Engineer: A tryptophan sits on a strand of the target, right in the binding site. What protein is this, and what faces it?

Analyst: The target is ADP-ribosylation factor GTPase-activating protein 1, and a helical minibinder of 92 residues faces it. Every structure and binding effect we discuss is computed, not measured.

Engineer: Here is the target sequence: MASPRTRRVLKEVRTQDENNICFECRAFNPQWVSVTYGIWICLECSGKHRGLGVHLSFVRSVTMDKWKDLELEKMKAGGNAKFRQFLESQDADPCWTLHEKYNSRAAALFRDQVCWP

And the starting binder: SHRIRRYIKQLVKLVDRLVKYLSEEKKYLAVEARKRVREYNRTGSYEVLIEVLKYLTEFYWNITAENEGNPRVMRIVKRFRRILVRLFNEVA

Structure prediction before any mutation:
């Protein structure tokens, strides 16, 4: 489970960057993340992200999982608004399926930016 | 904590309805969830509650993946999901 320090950091990060709404479906108060992009996602979308594989999306629960410091730094480096704005800047197709989006060049570029914050 | 126990009770009833639609190799998730629920009811341990959440979540993911094409089953799964989300919000 998440340590007290981890919970404090994630509580602060949640208040930023439109992280209070699921990146994929806009459900309020997401309790899951993809560390790979620093994005916040709901339970349903977390299941879909797990289907992509860990190389494309590394899913964590805010509550259940034990967190590494590097994973917290990725959450600070990424974010829902940052990734949305980045995808827009790359002219990403709004009609992409989940698999198309996360296999895109745009997603790969963003992963590299978050990887070493 | 009364809400947490109420949500868990509702989720266990739904596990009992849903487990027959889960593959044999995954049915252990229901057994482990029920085991941890009994321990949580006895002890009130937060660590045990986290284990309950883990098994109920794994159950949800697997039942969803195996039954996406069955609307009757998925109606029950959606009710399970709503209650599980409420439980996570209460624990958070």
């Amino acid at each position: 489970m998440a340590s007290p320090r981890t919970r404090r950091v994630l509580k602060e990060v949640r208040t930023q960057d439109e992280n209070n709404i699921c990146f994929e479906c806009r459900a309020f108060n997401p309790q899951w993340v993809s560390v790979t992009y620093g994005i916040w996602i709901c339970l349903e979308c977390s299941g879909k992200h797990r289907g992509l594989g860990v190389h494309l999306s590394f899913v964590r629960s805010v509550t259940m999982d034990k967190w590494k410091d590097l994973e917290l730094e990725k959450m600070k480096a990424g974010g829902n608004a940052k990734f949305r704005q980045f995808l827009e800047s790359q002219d990403a197709d709004p009609c992409w399926t989940l698999h198309e989006k996360y296999n895109s060049r745009a997603a790969a570029l963003f992963r590299d930016q978050v990887c070493w914050p | 904590s009364h809400r947490i126990r109420r949500y868990i009770k509702q989720l266990v009833k739904l596990v009992d309805r849903l487990v027959k639609y889960l593959s044999e190799e995954k049915k252990y998730l229901a057994v482990e969830a029920r085991k941890r629920v009994r321990e949580y009811n006895r002890t009130g341990s937060y660590e045990v509650l986290i284990e309950v959440l883990k098994y109920l979540t794994e159950f949800y993911w697997n039942i969803t993946a195996e039954n996406e094409g069955n609307p009757r089953v998925m109606r029950i799964v959606k009710r399970f999901r709503r209650i599980l989300v409420r439980l996570f919000n209460e624990v958070a």

How do they meet?

Analyst: Through the binder's third and fourth helices. These cover the target's tryptophan, W32, a helical stretch bearing L43, E44, S46, G47 and R50, and loop residues including M1, N29 and M64.

Engineer: How does the binder mutation F88H alter recognition of the target?

Analyst: Predicted recognition improves, so this candidate becomes the running best. On helix 4, histidine lies against the target's W32 and M64 as phenylalanine did, while binder T57 shifts from W32 to M64. A smaller, more polar ring may suit this junction of strand and loop.

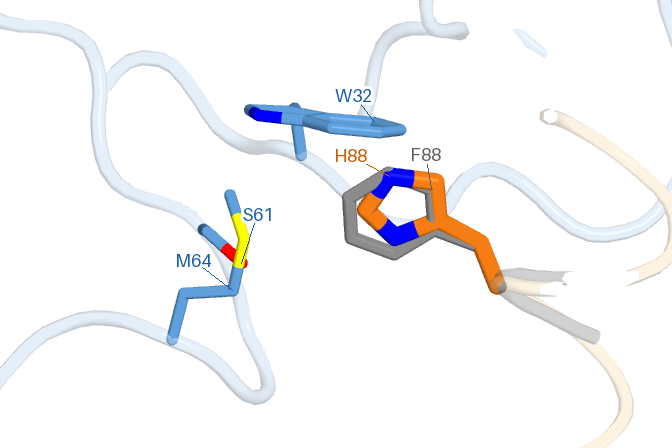
F88H beside target W32, S61 and M64, with the old side chain gray, the new one orange and target residues blue. Only one of the repeated predictions is pictured each time, with dashes for its possible hydrogen bonds; only those that persist from model to model count as bonds in the text.

Engineer: Which direction does binding move with K78R+R81L?

Analyst: Downward, in the prediction, so we drop it. Position 78 has no lasting contact either way. Leucine at 81, on helix 4, rests on the target's L43 and E44 but gives up arginine's salt bridge to E44. Binder Y60 also leaves L43, and binder N89 loses its hydrogen bond to N29. Those losses together may outweigh the new packing.

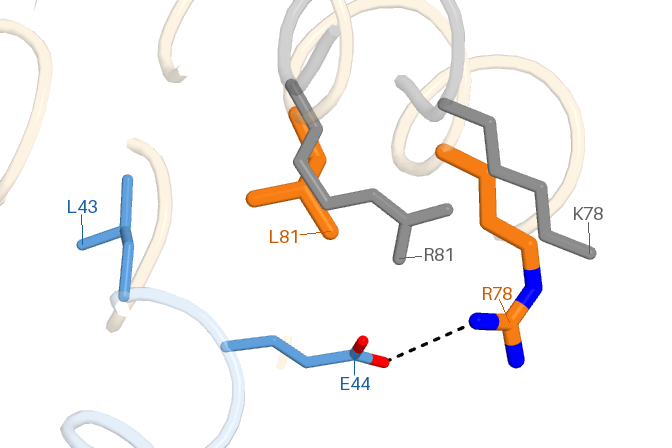
K78R+R81L, with target L43 and E44.

Engineer: Is V91K worse at binding than the running best?

Analyst: No, it is predicted to be about equivalent, and we keep valine. Near the end of helix 4, lysine turns a glancing contact with target T63 into a hydrogen bond. However, binder V85 comes off L43 and N89 off N29, so gains and losses may cancel.

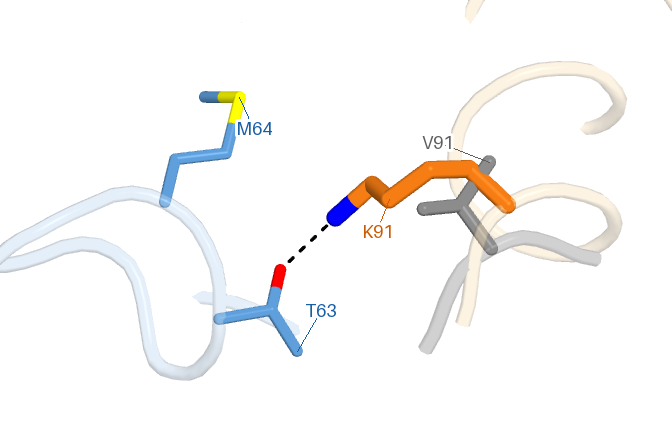
V91K, with target T63 and M64.

Engineer: What does Y46H+E47K do to recognition?

Analyst: Modelled recognition worsens. Both helix 3 residues originally lean on the target's M1. Histidine still does, but lysine does not. The smaller ring, the lost contact or the reversed charge could each be responsible.

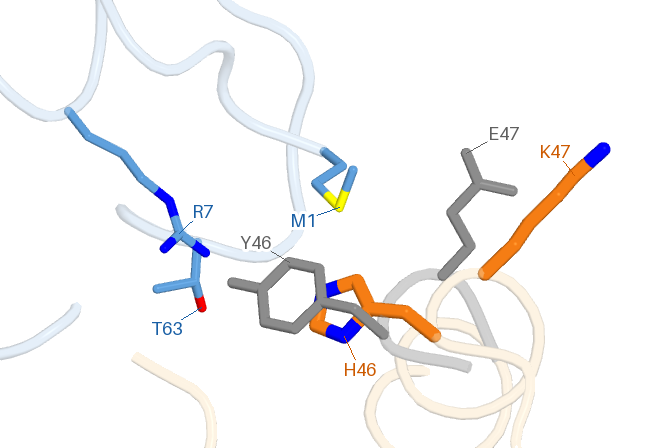
Y46H+E47K, with target M1, R7 and T63.

Engineer: Which way does binding go with E58Q+R81M?

Analyst: Nowhere; the prediction stays about flat, and the running best stands. Glutamine on helix 3 loses the salt bridge to target R50. Methionine loses the one to E44 and only grazes L43 and E44. Neither charge pair seems essential here, perhaps because water competes for exposed charges.

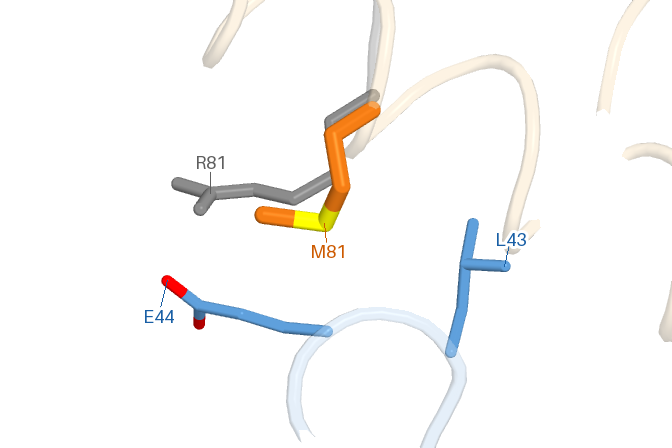
R81M, with target L43 and E44.

Engineer: Does R81H+A92Q bind worse than the running best?

Analyst: Yes, it is predicted to be far worse. Histidine trades the E44 salt bridge for contact with L43, and glutamine at the binder's tip hydrogen-bonds to target Q31. Meanwhile V85 loses L43 and N89 loses N29. Helix 4 may be sitting less well, though neither mutation can be singled out.

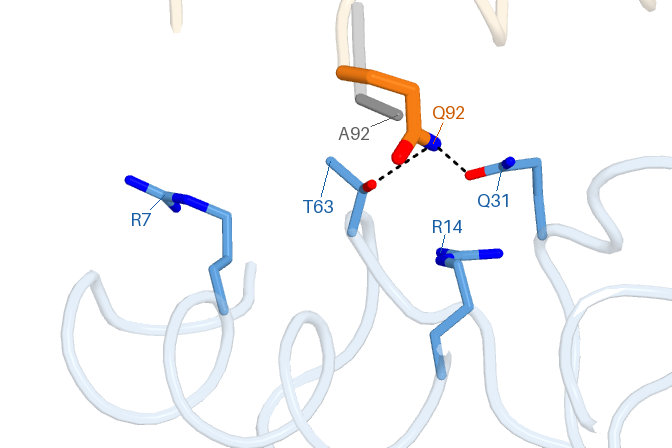
A92Q, with target R7, R14, Q31 and T63.

Engineer: How does L84Q change recognition?

Analyst: Computed recognition worsens sharply. Leucine on helix 4 packs against the target's L43. Glutamine still reaches it, but presses a polar amide against a greasy side chain, which probably costs hydration without repaying it. The T57 contact with M64 and the N89 bond to N29 also go. As a lone mutation, this shows that position 84 matters.

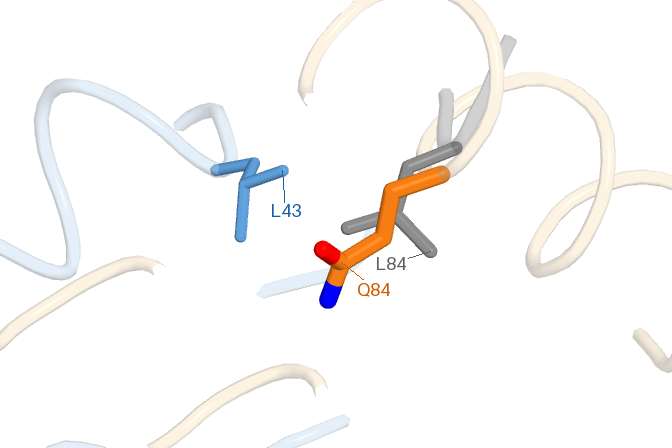
L84Q, with target L43.

Engineer: Where does Y46F+E47K take binding?

Analyst: Downward, as modelled. Phenylalanine stays on the target's M1, while lysine again loses it. E47K is common to both candidates with this pattern, which makes it a suspect, but both also remove the tyrosine hydroxyl.

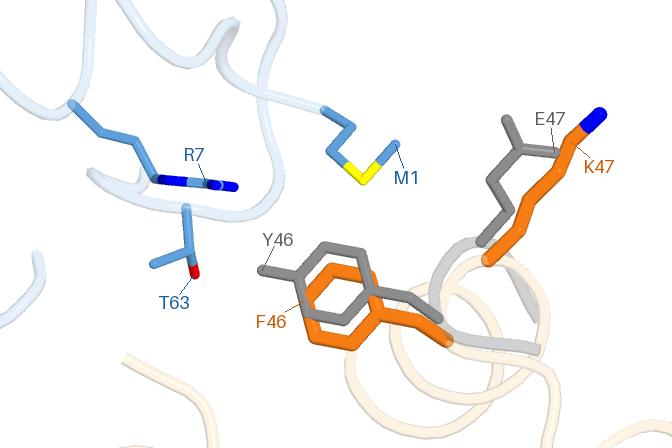
Y46F+E47K, with target M1, R7 and T63.

Engineer: Is L53M+V91M a weaker binder than the running best?

Analyst: Yes, much weaker by prediction. Methionine at 53, on helix 3, still meets target M64, and methionine at 91 only brushes T63, as valine did. Binder T57 slips from M64 to W32, and W61 gains S46. These small shifts don't explain so large a drop.

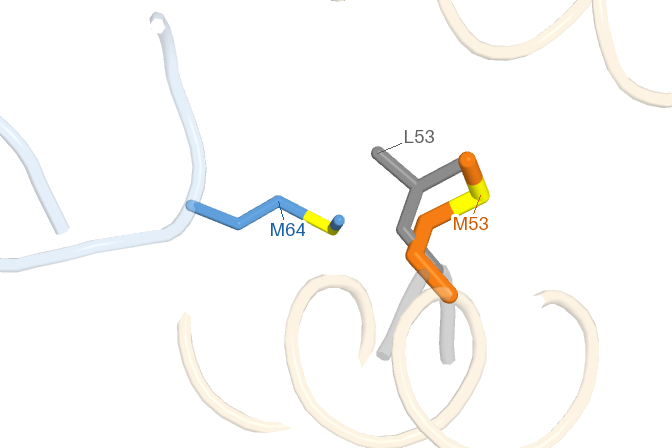
L53M, with target M64.

Engineer: How does W61Y+F80L affect recognition?

Analyst: Predicted recognition improves, and this is the new running best. On helix 3, tyrosine keeps tryptophan's packing against the target's L43, G47 and R50. It gives up a hydrogen bond to the L43 backbone but forms hydrogen bonds to W32 and S46. Glycine leaves room for a flat ring, and the hydroxyl finds polar partners. Position 80 makes no steady target contact, so tyrosine is the likelier cause, though it is not isolated.

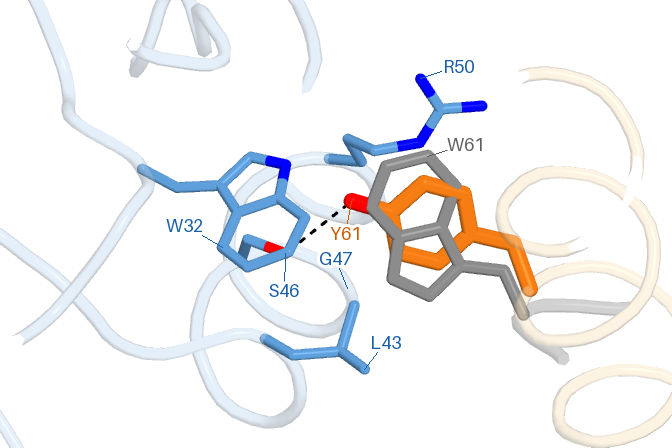
W61Y, with target W32, L43, S46, G47 and R50.

Engineer: Which direction does binding move with Y46S+A92G?

Analyst: Downward, according to the prediction. Serine appears too short to reach the target's M1, and glycine loses alanine's faint contact with Q31 while still skimming T63. Uncovering M1 is a plausible cost, but glycine could also loosen the binder's end.

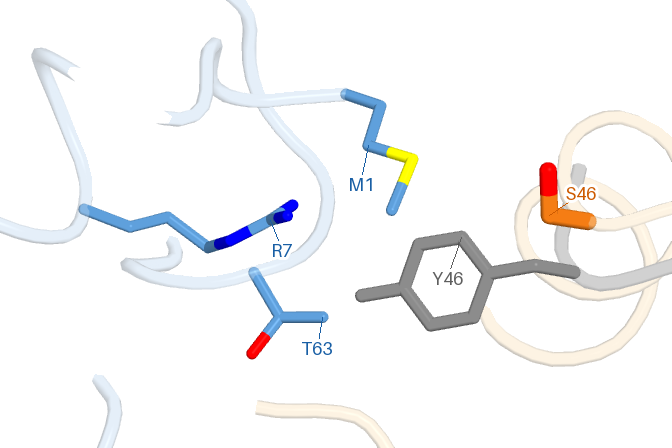
Y46S, with target M1, R7 and T63.

Engineer: Is L53E+L84I worse than the running best?

Analyst: Yes, its expected binding is far worse. Glutamate puts a charge against the target's nonpolar M64, and isoleucine meets L43 with a differently branched shape. Binder H88 gains Q31, but the hydrogen bonds from Y61 to W32 and N89 to N29 vanish. Either mutation could be unsettling the fit.

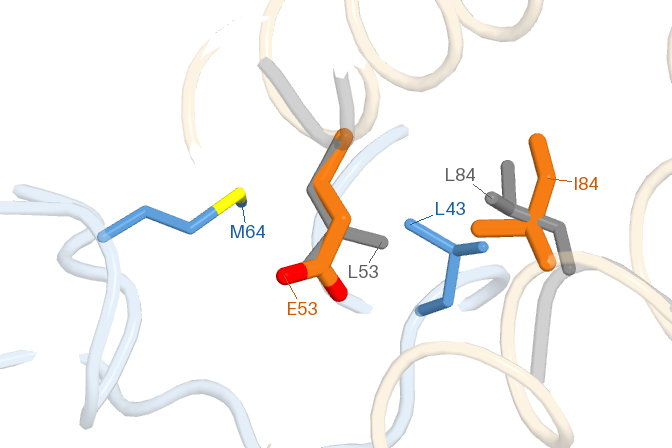
L53E+L84I, with target L43 and M64.

Engineer: What happens to recognition with E47Y+Y61F?

Analyst: It worsens in the model. Phenylalanine packs against the target's W32, L43, G47 and R50, but without a hydroxyl it cannot hydrogen-bond to W32 or S46. That fits a useful role for the hydroxyl, although tyrosine at 47 also keeps only slight contact with M1.

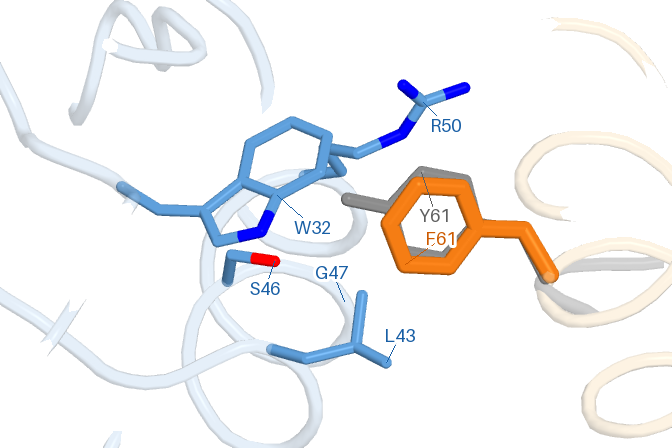
Y61F, with target W32, L43, S46, G47 and R50.

Engineer: Which way does L84Y+N89S move binding?

Analyst: Steeply downward, as computed. Tyrosine stays on target L43, while serine loses N29. New hydrogen bonds appear, including binder K54 to the M64 backbone and Y60 to E44, but Y61 loses its bond to W32 and V85 leaves L43. The bulky ring may force a poorer arrangement that new bonds cannot rescue.

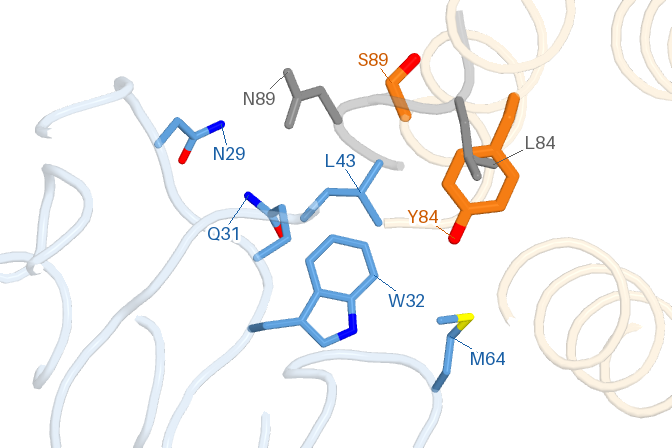
L84Y+N89S, with target N29, Q31, W32, L43 and M64.

Engineer: Does Y61S+L84I fall below the running best?

Analyst: Yes, far below in predicted binding. The binder has no reliable placement, so new contacts cannot be read. Serine keeps a hydroxyl but lacks the ring that spans the target's L43, G47 and R50. Isoleucine at 84 may contribute too.

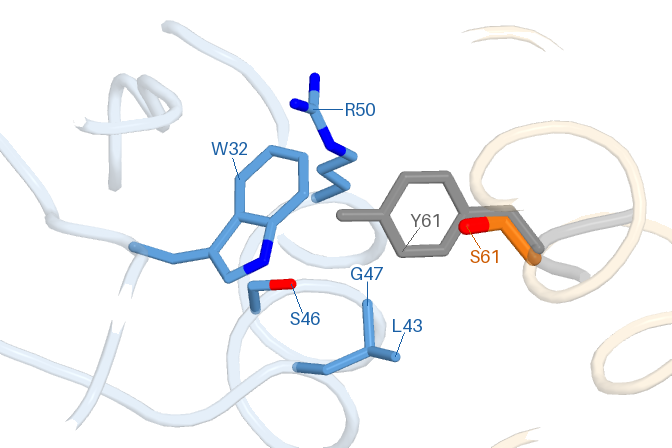
Y61S, with target W32, L43, S46, G47 and R50.

Engineer: How does Y46F+A92M alter recognition?

Analyst: Predicted recognition becomes much worse. Phenylalanine holds on to the target's M1, and methionine settles against Q31, while N89 loses N29. Glutamine at 92 also accompanied that loss and a large drop, so a long side chain here may displace the binder's end. The missing hydroxyl at 46 remains another possibility.

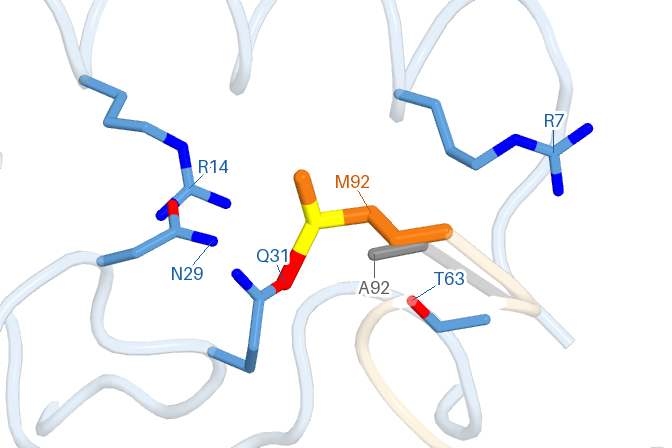
A92M, with target R7, R14, N29, Q31 and T63.

Engineer: In which direction does Y61Q+H88W send binding?

Analyst: Far downward, in the prediction, with no trustworthy pose. Both original residues touch the target's W32. Glutamine removes the ring on one side, and tryptophan may crowd the other, but the effects cannot be separated.

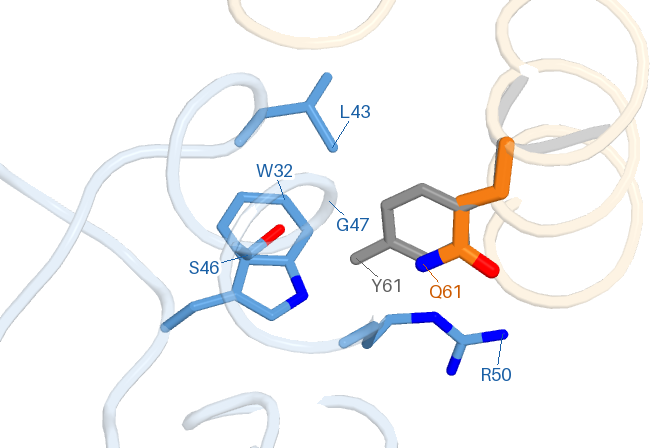
Y61Q laid onto the earlier design's pose, with target W32, L43, S46, G47 and R50.

Engineer: Is L53F+Y61H worse at binding than the running best?

Analyst: Yes, it is predicted to be far worse, and its position on the target is uncertain. Histidine may be too short to make tyrosine's hydrogen bonds to W32 and S46, and phenylalanine may be too bulky where leucine meets M64.

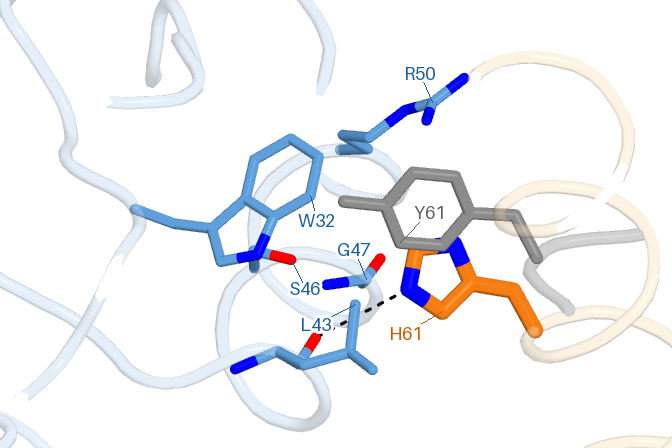
Y61H, with target W32, L43, S46, G47 and R50.

Engineer: How does K78R+R81L alter recognition on the current running best?

Analyst: Predicted recognition improves, and we carry both forward. R78 stays clear of the target, and L81 again exchanges the E44 salt bridge for packing on L43 and E44. This time Y60 remains on L43. The same pair was unfavorable before W61Y+F80L, so that change seems to let the leucine fit without disturbing its neighbors.

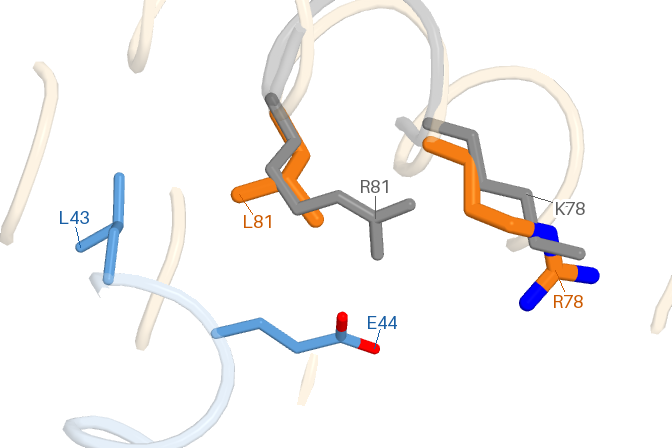
K78R+R81L, with target L43 and E44.

Engineer: Which design is best overall?

Analyst: That last candidate, which combines F88H, W61Y+F80L and K78R+R81L. It has a confidently modelled interface and is predicted to bind far better than the start. Its sequence is: SHRIRRYIKQLVKLVDRLVKYLSEEKKYLAVEARKRVREYNRTGSYEVLIEVLKYLTEFYYNITAENEGNPRVMRIVRRLLRILVRLHNEVA

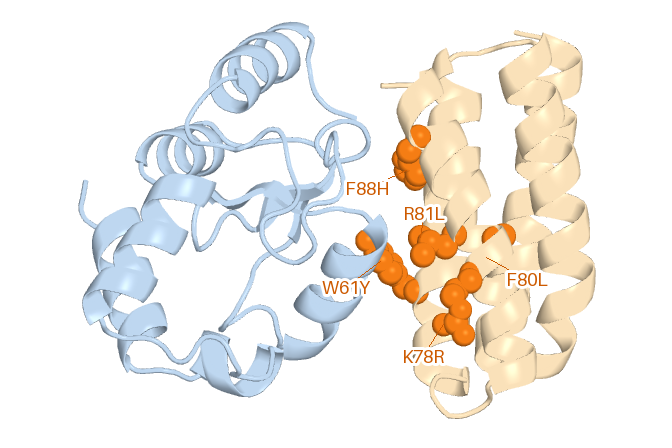
The final complex, with the target pale blue, the binder pale orange and side chains that differ from the start as orange spheres.

Engineer: So what does this target want from a binder?

Analyst: The predictions favor tyrosine at binder position 61, with its ring over the target's L43, G47 and R50 and hydrogen bonds to W32 and S46. They favor histidine over phenylalanine at 88, against W32 and M64. Around target L43 they favor nonpolar packing from L84, Y60 and V85, joined by L81 once Y61 and L80 are present.

Target M64 is covered by binder I50, L53, K54 and T57, and no candidate replacing L53 holds up. Y46 and E47 are worth keeping against M1, with Y46 also hydrogen-bonding to R7 in the final model. The E58 salt bridge to R50 persists but looks dispensable.

The clearest thing to avoid is a polar side chain like glutamine at 84. Paired mutations also argue, less directly, against small residues at 61, charge or bulk at 53, lysine at 47 and long side chains at 92. An extra hydrogen bond is not expected to help if it disrupts the packing around it.